Q: The target is the periplasmic chaperone Skp from Flavobacteriaceae, with this sequence: MKFKITLIVALLITSFGFSQTKVGTVDTDFIMGKMPEMKEVVTRINAYGKKLDSTFQIKAKDYNAKIEAFKKVEKTLAEDDRKNKINEIATIEQEMAKFRKNGSTLIQLRRDEFMKPLYKKLNTAIQEIAKAEGYTQILSTRGNDFAYIDDRFDITSKALAKLGIKE

The starting minibinder is: SEEAIELLSSMYRSLKTILKALQAAVKEVKAMIAEAEEAGDEELLKKLYHKDDDLYIMIFNVQNEMENVADAKKRELAQ

Here is the predicted structure of the unmutated complex.
């Protein structure tokens, strides 16, 4: 009786288990730069930027031609024709400024979209390591300025290996 | 003038129709990309990525033209 009760109490005590945190680190920027898919992403972003810049250069060429043509004849134009030409030039300037602003925003949005599958692949690898090794949190070194990192809990090399990336 | 305002309004409606068609095409290409990713068809993926990029350039150009038309209409109404 007493031995069985003592064993049951011991089992009950051990079942209270300690809730423990295990915190790891990962250099996500380093891994992203090593992913073979990154080369294709950079190629798409650069080609995309070139297409947008070509469209802008056409507008800029038209703008410069209109300015030079106006300078040659501005003193001889009828008042209404002069006002229309000035308004046309001012409109093109405004459209070029909007194109650059909207184009910069679009390139950033497209970069984020192209990067999303790579981040998803990296996050999956990190989650698999965390589950297999009992991490409760894994902190990226991106955007953090750590005063100390314990290399035993840095999973950067393991994440590279899981992704099939040679160091 | 009222004729200019009506022309600009008609242009805006036409551009909006084109935009909707392009956005629908993006949805179709995105679905084809998802299927090609699941199948592991890398050659098809490269072609679909190129089409996706071209569609986004077309959408960007249409949206900028819609802004330009809307601004032109605003200037006509201010006269």
């Amino acid at each position: 009786m007493k031995f069985k009760i003592t064993l049951i109490v011991a089992l009950l005590i051990t079942s209270f288990g300690f809730s423990q945190t295990k915190v790891g680190t990962v250099d996500t920027d380093f891994i992203m730069g090593k992913m073979p898919e990154m080369k294709e992403v950079v190629t798409r972003i650069n080609a995309y930027g070139k297409k947008l810049d070509s469209t802008f250069q056409i507008k800029a060429k038209d703008y410069n031609a209109k300015i030079e043509a106006f300078k040659k004849v501005e003193k001889t134009l009828a008042e209404d024709d002069r006002k229309n030409k000035i308004n046309e030039i001012a409109t093109i300037e405004q459209e070029m400024a909007k194109f650059r602003k909207n184009g910069s925003t679009l390139i950033q949005l497209r970069r984020d979209e192209f990067m999303k599958p790579l981040y998803k692949k990296l996050n999956t690898a990190i989650q698999e390591i965390a589950k297999a090794e009992g991490y409760t949190q894994i902190l990226s070194t991106r955007g953090n300025d750590f005063a100390y990192i314990d290399d035993r809990f840095d999973i950067t090399s393991k994440a590279l290996a899981k992704l099939g990336i040679k160091e | 003038s009222e004729e200019a305002i009506e022309l600009l309004s008609s242009m805006y409606r036409s551009l909006k129709t084109i935009l909707k068609a392009l956005q629908a095409a993006v949805k179709e290409v995105k679905a084809m990309i998802a299927e090609a990713e699941e199948a592991g068809d890398e050659e098809l993926l490269k072609k679909l990525y190129h089409k996706d990029d071209d569609l986004y350039i077309m959408i960007f150009n249409v949206q900028n033209e819609m802004e330009n038309v809307a601004d032109a209409k605003k200037r006509e109404l201010a006269q």

A: All structures and changes in binding described here are computed predictions, with no measurement to confirm them.

Q: What happens when the binder's second helix takes Ile57 to Tyr and Glu67 to Thr?

A: The modelled interaction gets much weaker, and the mutant has no reliable placement. In the starting design, Ile57 rests against the target's Tyr48, Lys51 and Leu52, while Glu67 hydrogen-bonds to target Asn102. Tyrosine may bring its hydroxyl into a largely nonpolar spot, or threonine may be too short to reach.

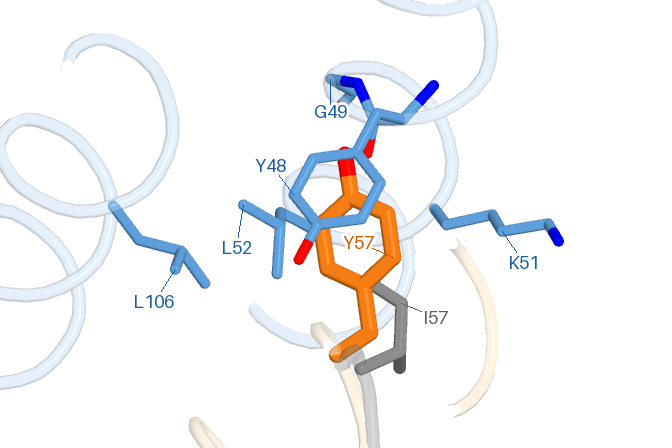
Ile57 to Tyr, overlaid on the earlier pose near target Tyr48, Lys51 and Leu52, with the old side chain gray, the new one orange and target residues blue. Each close-up shows one of several predicted models, with close polar atoms joined by dashes; the text counts only contacts that most of the models share.

Q: How about Tyr49 to Arg with Phe60 to Trp?

A: This mutant underperforms in silico. Arg49 still lies against target Arg44, as the tyrosine does, but now sets two positive charges together. Trp60 keeps the phenylalanine's patch of target Leu52, Phe99, Asn102, Gly103 and Leu106, and adds Thr55. Repulsion or a poorer ring fit could be responsible.

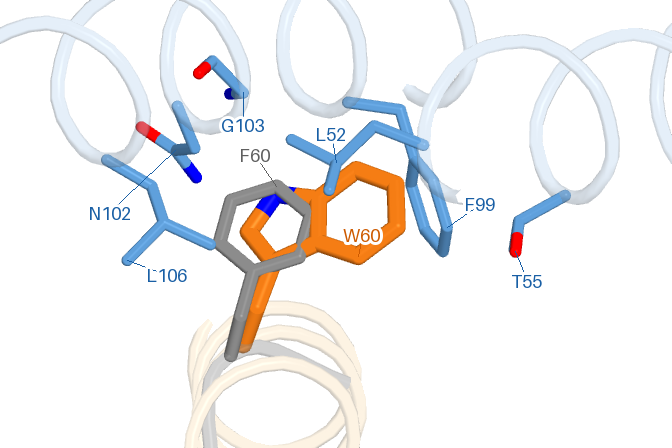
Phe60 to Trp among target Leu52, Thr55, Phe99 and Leu106.

Q: And Glu67 to Asp with Asn68 to Trp?

A: The calculation strongly disfavors the pair. The shorter Asp67 only grazes target Asn102. Trp68 stays against target Glu95 and reaches Lys59 and Phe99, but gives up the asparagine's hydrogen bond to Lys98. Extra bulk may be a poor trade for polar contacts here.

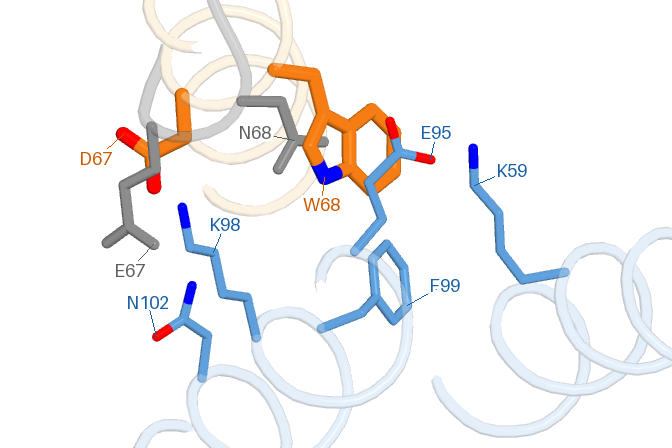
Asn68 to Trp and Glu67 to Asp near target Glu95, Lys98 and Asn102.

Q: What do Asn64 to Val and Asn68 to Tyr do?

A: They leave the modelled interaction far weaker, with the binding position uncertain. The asparagines hydrogen-bond to target Asn102 and Lys98, respectively. Valine's side chain cannot make such a bond, and tyrosine has a very different reach, so either could be costly.

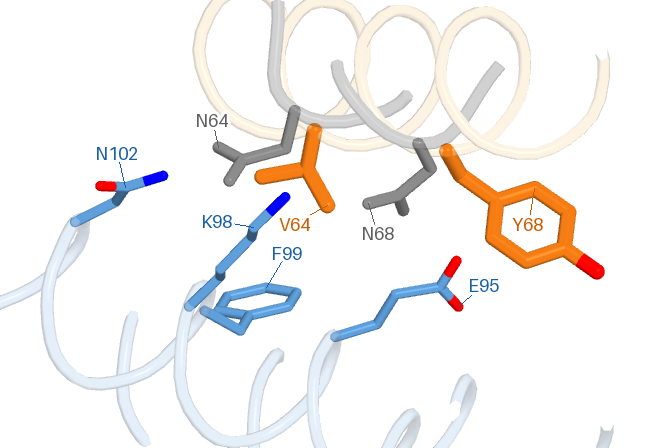
Asn68 to Tyr and Asn64 to Val beside target Glu95, Lys98 and Asn102.

Q: How does Phe60 to Met fare with Glu67 to Asp?

A: It underperforms badly in silico. Met60 holds on to target Phe99, Asn102 and Leu106 but loses Leu52 and Gly103, suggesting that a flexible chain covers this patch less well than a flat ring. Asp67 loses the Asn102 bond and just brushes target Lys98. New contacts from binder His50 to target Lys51 and binder Tyr56 to target Leu106 do not compensate.

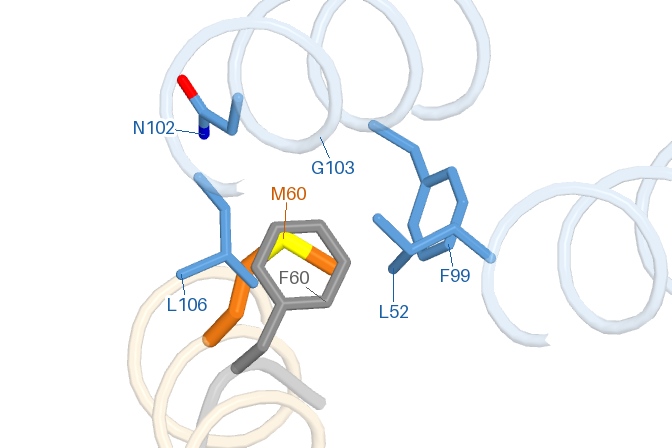
Phe60 to Met with target Leu52, Phe99, Gly103 and Leu106.

Q: What about Asp53 to Tyr with Phe60 to Trp?

A: This is heavily disfavored by the calculation, and no dependable complex emerges. Asp53 forms salt bridges with target Arg44 and Arg110 and lies against Tyr48. The earlier Trp60 mutant still docks, so replacing this acid with a bulky neutral ring is the likelier cause of the larger drop.

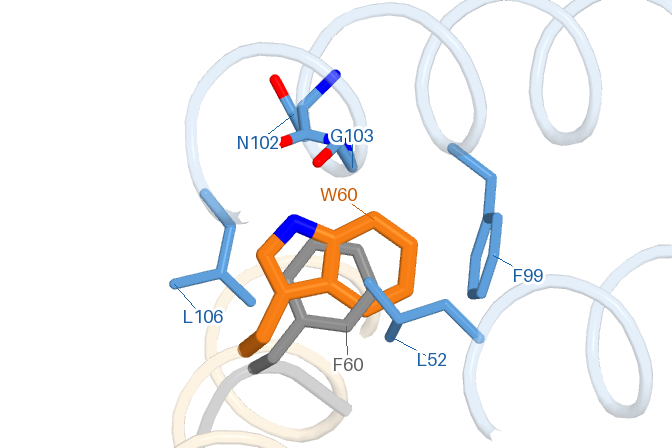
Phe60 to Trp, overlaid on the earlier pose near target Leu52, Phe99 and Leu106.

Q: Suppose Tyr49 goes to Glu and Tyr56 to Ser?

A: The modelled interaction weakens sharply, without a trustworthy pose. Tyr49 leans on target Arg44, and Tyr56 on target Tyr48 and Arg110. Aromatic faces suit arginine's flat charged group. Glutamate could in principle pair with Arg44, but that apparently cannot offset removing both rings.

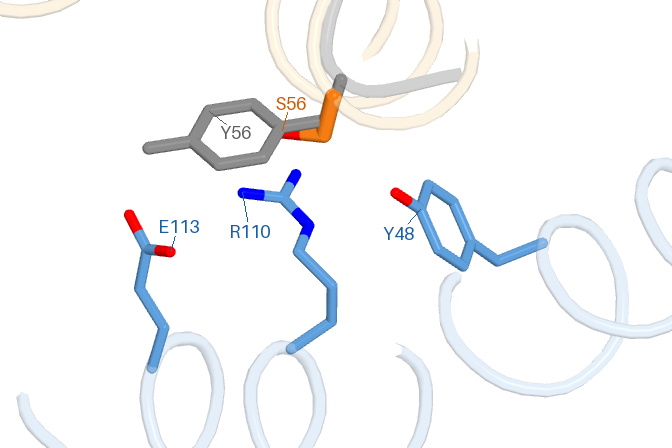
Tyr56 to Ser, overlaid on the earlier pose beside target Tyr48, Arg110 and Glu113.

Q: What comes of Lys30 to Pro, in the first helix, with Asn68 to Asp?

A: The calculation disfavors it. Pro30 loses the lysine's salt bridge to target Glu113 and may distort the helix, though it removes a positive charge near target Arg110. Asp68 gains salt bridges with target Lys59 and Lys98 but sits against the like-charged Glu95. Binder His50 also bonds to target Lys51, and binder Asp52 moves clear of target Glu113, yet the balance is unfavorable.

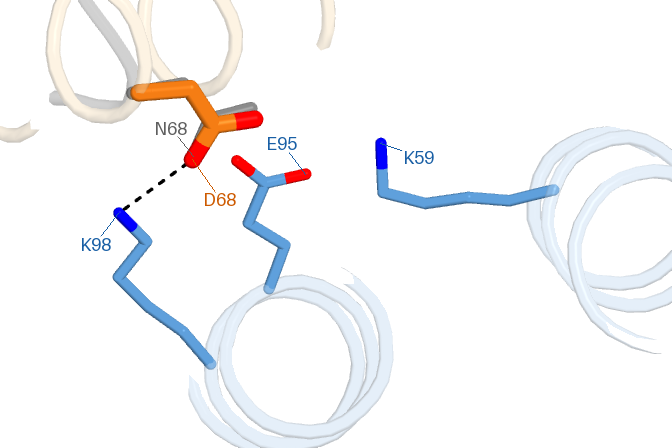
Asn68 to Asp among target Lys59, Glu95 and Lys98.

Q: And Tyr49 to Met with Asp53 to Gly?

A: In silico, this mutant underperforms by a wide margin and cannot be placed reliably. Both original residues engage target Arg44, and Asp53 also pairs with Arg110. The mutations remove a ring and a charge from that cluster, and glycine may loosen the helix too.

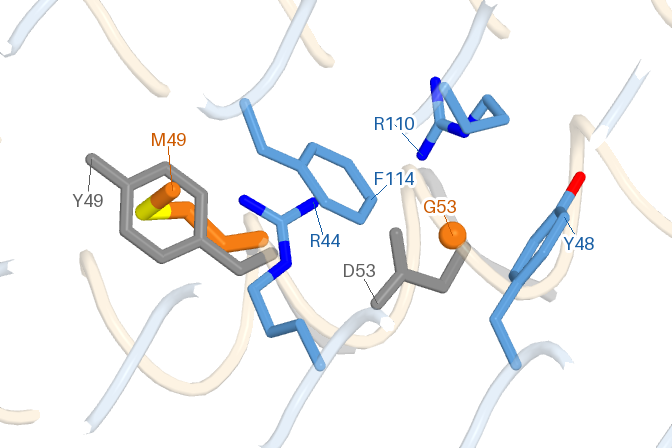
Asp53 to Gly and Tyr49 to Met, overlaid on the earlier pose near target Arg44, Tyr48 and Arg110.

Q: What is the result of Phe60 to Tyr with Glu67 to Lys?

A: A much weaker modelled interaction, with no clear docking position. Tyrosine adds a hydroxyl where Phe60 meets target Leu52, Phe99 and Leu106. Lysine reverses the charge of the residue bonded to target Asn102, near the positive Lys98. Either could explain the loss.

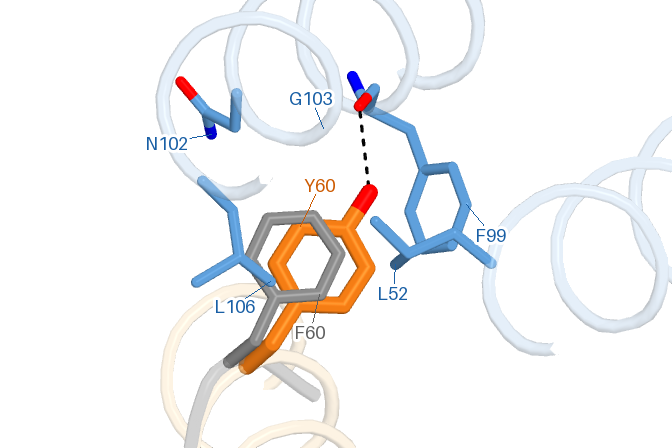
Phe60 to Tyr among target Leu52, Phe99, Asn102 and Leu106.

Q: How do His50 to Lys and Asn68 to Met compare?

A: The mutant outperforms the starting design in silico and becomes the best design so far. His50 only skims target Lys51, and Lys50 has no lasting contact. Met68 stays against target Glu95 but drops the Lys98 hydrogen bond. These contacts do not explain the gain, though both new residues generally suit helices better than the old ones.

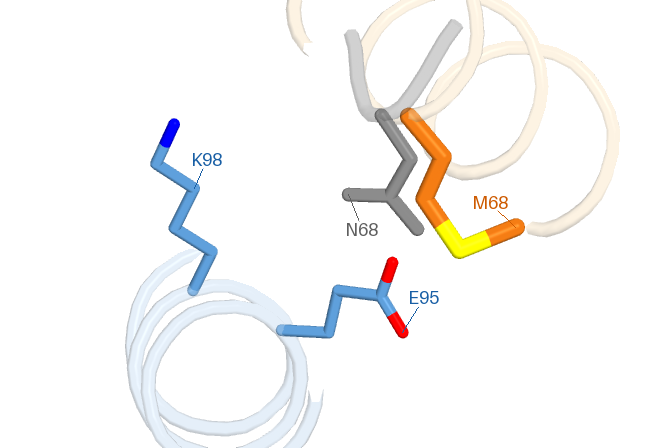
Asn68 to Met beside target Glu95 and Lys98.

Q: On that background, what about Ile57 to Trp with Glu67 to Asp?

A: The modelled interaction gets stronger, so both mutations join Lys50 and Met68 in the best design so far. On this background Ile57 touches only target Tyr48, whereas Trp57 spans Tyr48, Lys51, Leu52 and Leu106. Asp67 gives up glutamate's salt bridge to target Lys98 and hydrogen bond to Asn102, and binder Tyr56 loses target Tyr48. The large, mostly nonpolar ring plausibly outweighs those losses, although neither mutation is tested alone.

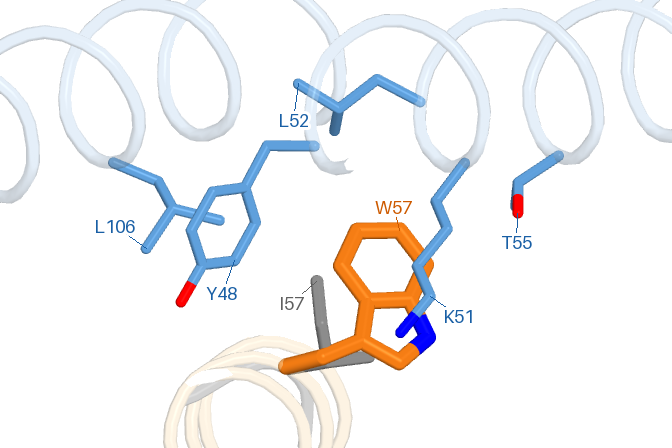
Ile57 to Trp with target Tyr48, Lys51, Leu52 and Leu106.

Q: From there, what do Tyr49 to Lys and Met68 to Asn give?

A: The calculation strongly disfavors them, and the pose becomes uncertain. Tyr49 now lies against both Glu40 and Arg44 of the target, and lysine would replace that ring with a positive charge near the arginine. Met68, against target Glu95, reverts to its starting residue.

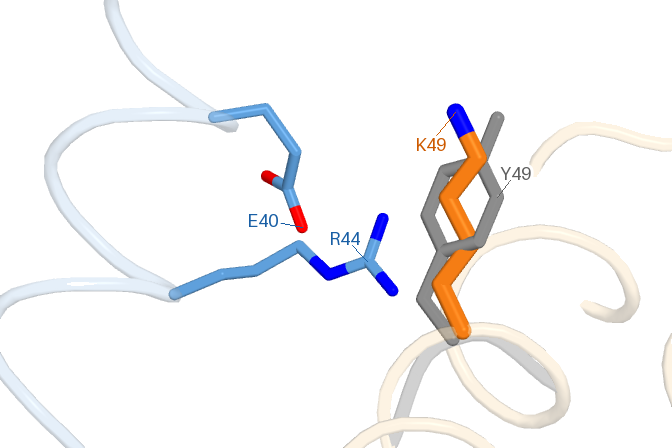
Tyr49 to Lys, overlaid on the earlier pose beside target Glu40 and Arg44.

Q: And Tyr49 to Lys with Gln63 to Glu?

A: This falls far below the best design so far in silico, again lacking a reliable pose. Gln63 has no persistent contact with the target. Since both mutants share Lys49, losing the ring against target Glu40 and Arg44 is the likely common cause.

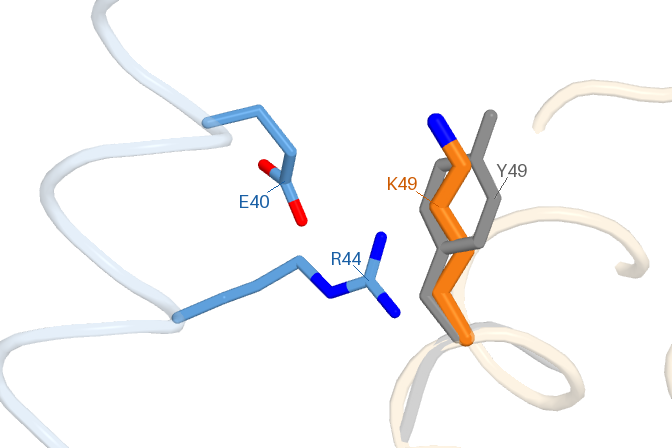
Tyr49 to Lys, overlaid on the earlier pose near target Glu40 and Arg44.

Q: What about Glu43 to Ala, in the second helix, with Met68 to Asn?

A: The modelled interaction is essentially unchanged, and the best design so far stands. Neither residue at binder position 43 engages the target. Asn68 keeps target Glu95 and restores the Lys98 hydrogen bond. That this reversal is tolerated points further to Lys49 in the earlier drop.

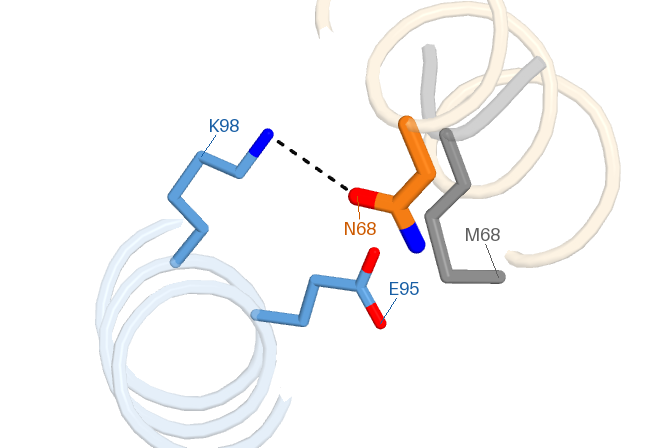
Met68 to Asn beside target Glu95 and Lys98.

Q: And Glu38 to Ala, in the first helix, with Met68 to Asn?

A: It performs about equally in silico and is not carried forward. Binder position 38 makes no lasting target contact either way, and Asn68 again meets target Glu95 and Lys98. Methionine and asparagine appear roughly interchangeable on this background.

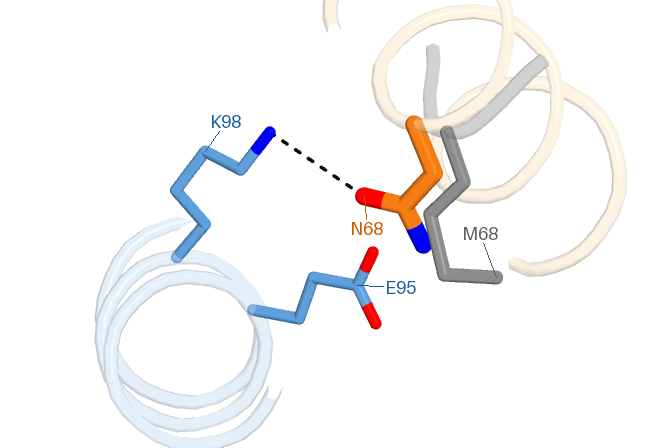
Met68 to Asn with target Glu95 and Lys98.

Q: Which design is best overall?

A: The one carrying His50 to Lys, Ile57 to Trp, Glu67 to Asp and Asn68 to Met. Its modelled interaction is far stronger than the starting design's, and its interface is predicted with confidence.

Its sequence is: SEEAIELLSSMYRSLKTILKALQAAVKEVKAMIAEAEEAGDEELLKKLYKKDDDLYWMIFNVQNEMDMVADAKKRELAQ

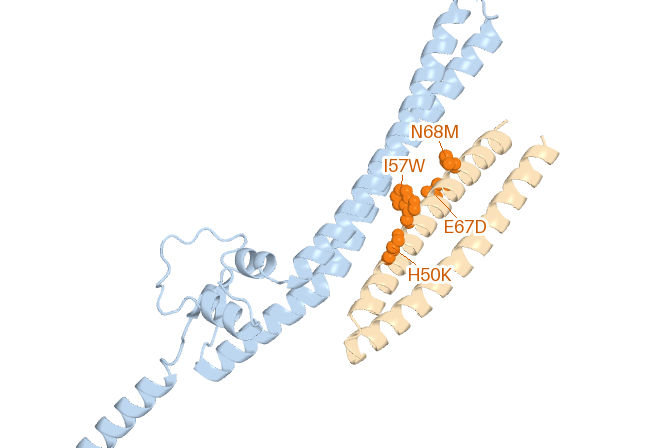
The whole final complex, with the target pale blue, the binder pale orange and side chains that differ from the start as orange spheres.

Q: What does this target want from a binder?

A: The predictions favor a helix with an aromatic center and charged flanks. Binder Trp57 and Phe60 cover the target surface around Tyr48, Leu52, Phe99 and Leu106. Binder acids Asp52 and Asp53 pair with target Arg44 and Arg110, with the rings of binder Tyr49 and Tyr56 against those arginines. Binder Asp54, Asp71 and Lys30 form salt bridges with target Lys51, Lys98 and Glu113, respectively, and binder Asn64 hydrogen-bonds to target Asn102. Binder position 68 accepts methionine or asparagine, and position 67 can do without its hydrogen bond when Trp57 is present.

Because the mutations come in pairs, individual blame is inferred. Still, the predictions argue against replacing binder Tyr49, Asp53 or Phe60, shrinking Tyr56, placing proline at position 30 or a large ring at 68, and adding positive charge beside target Arg44 or Lys98.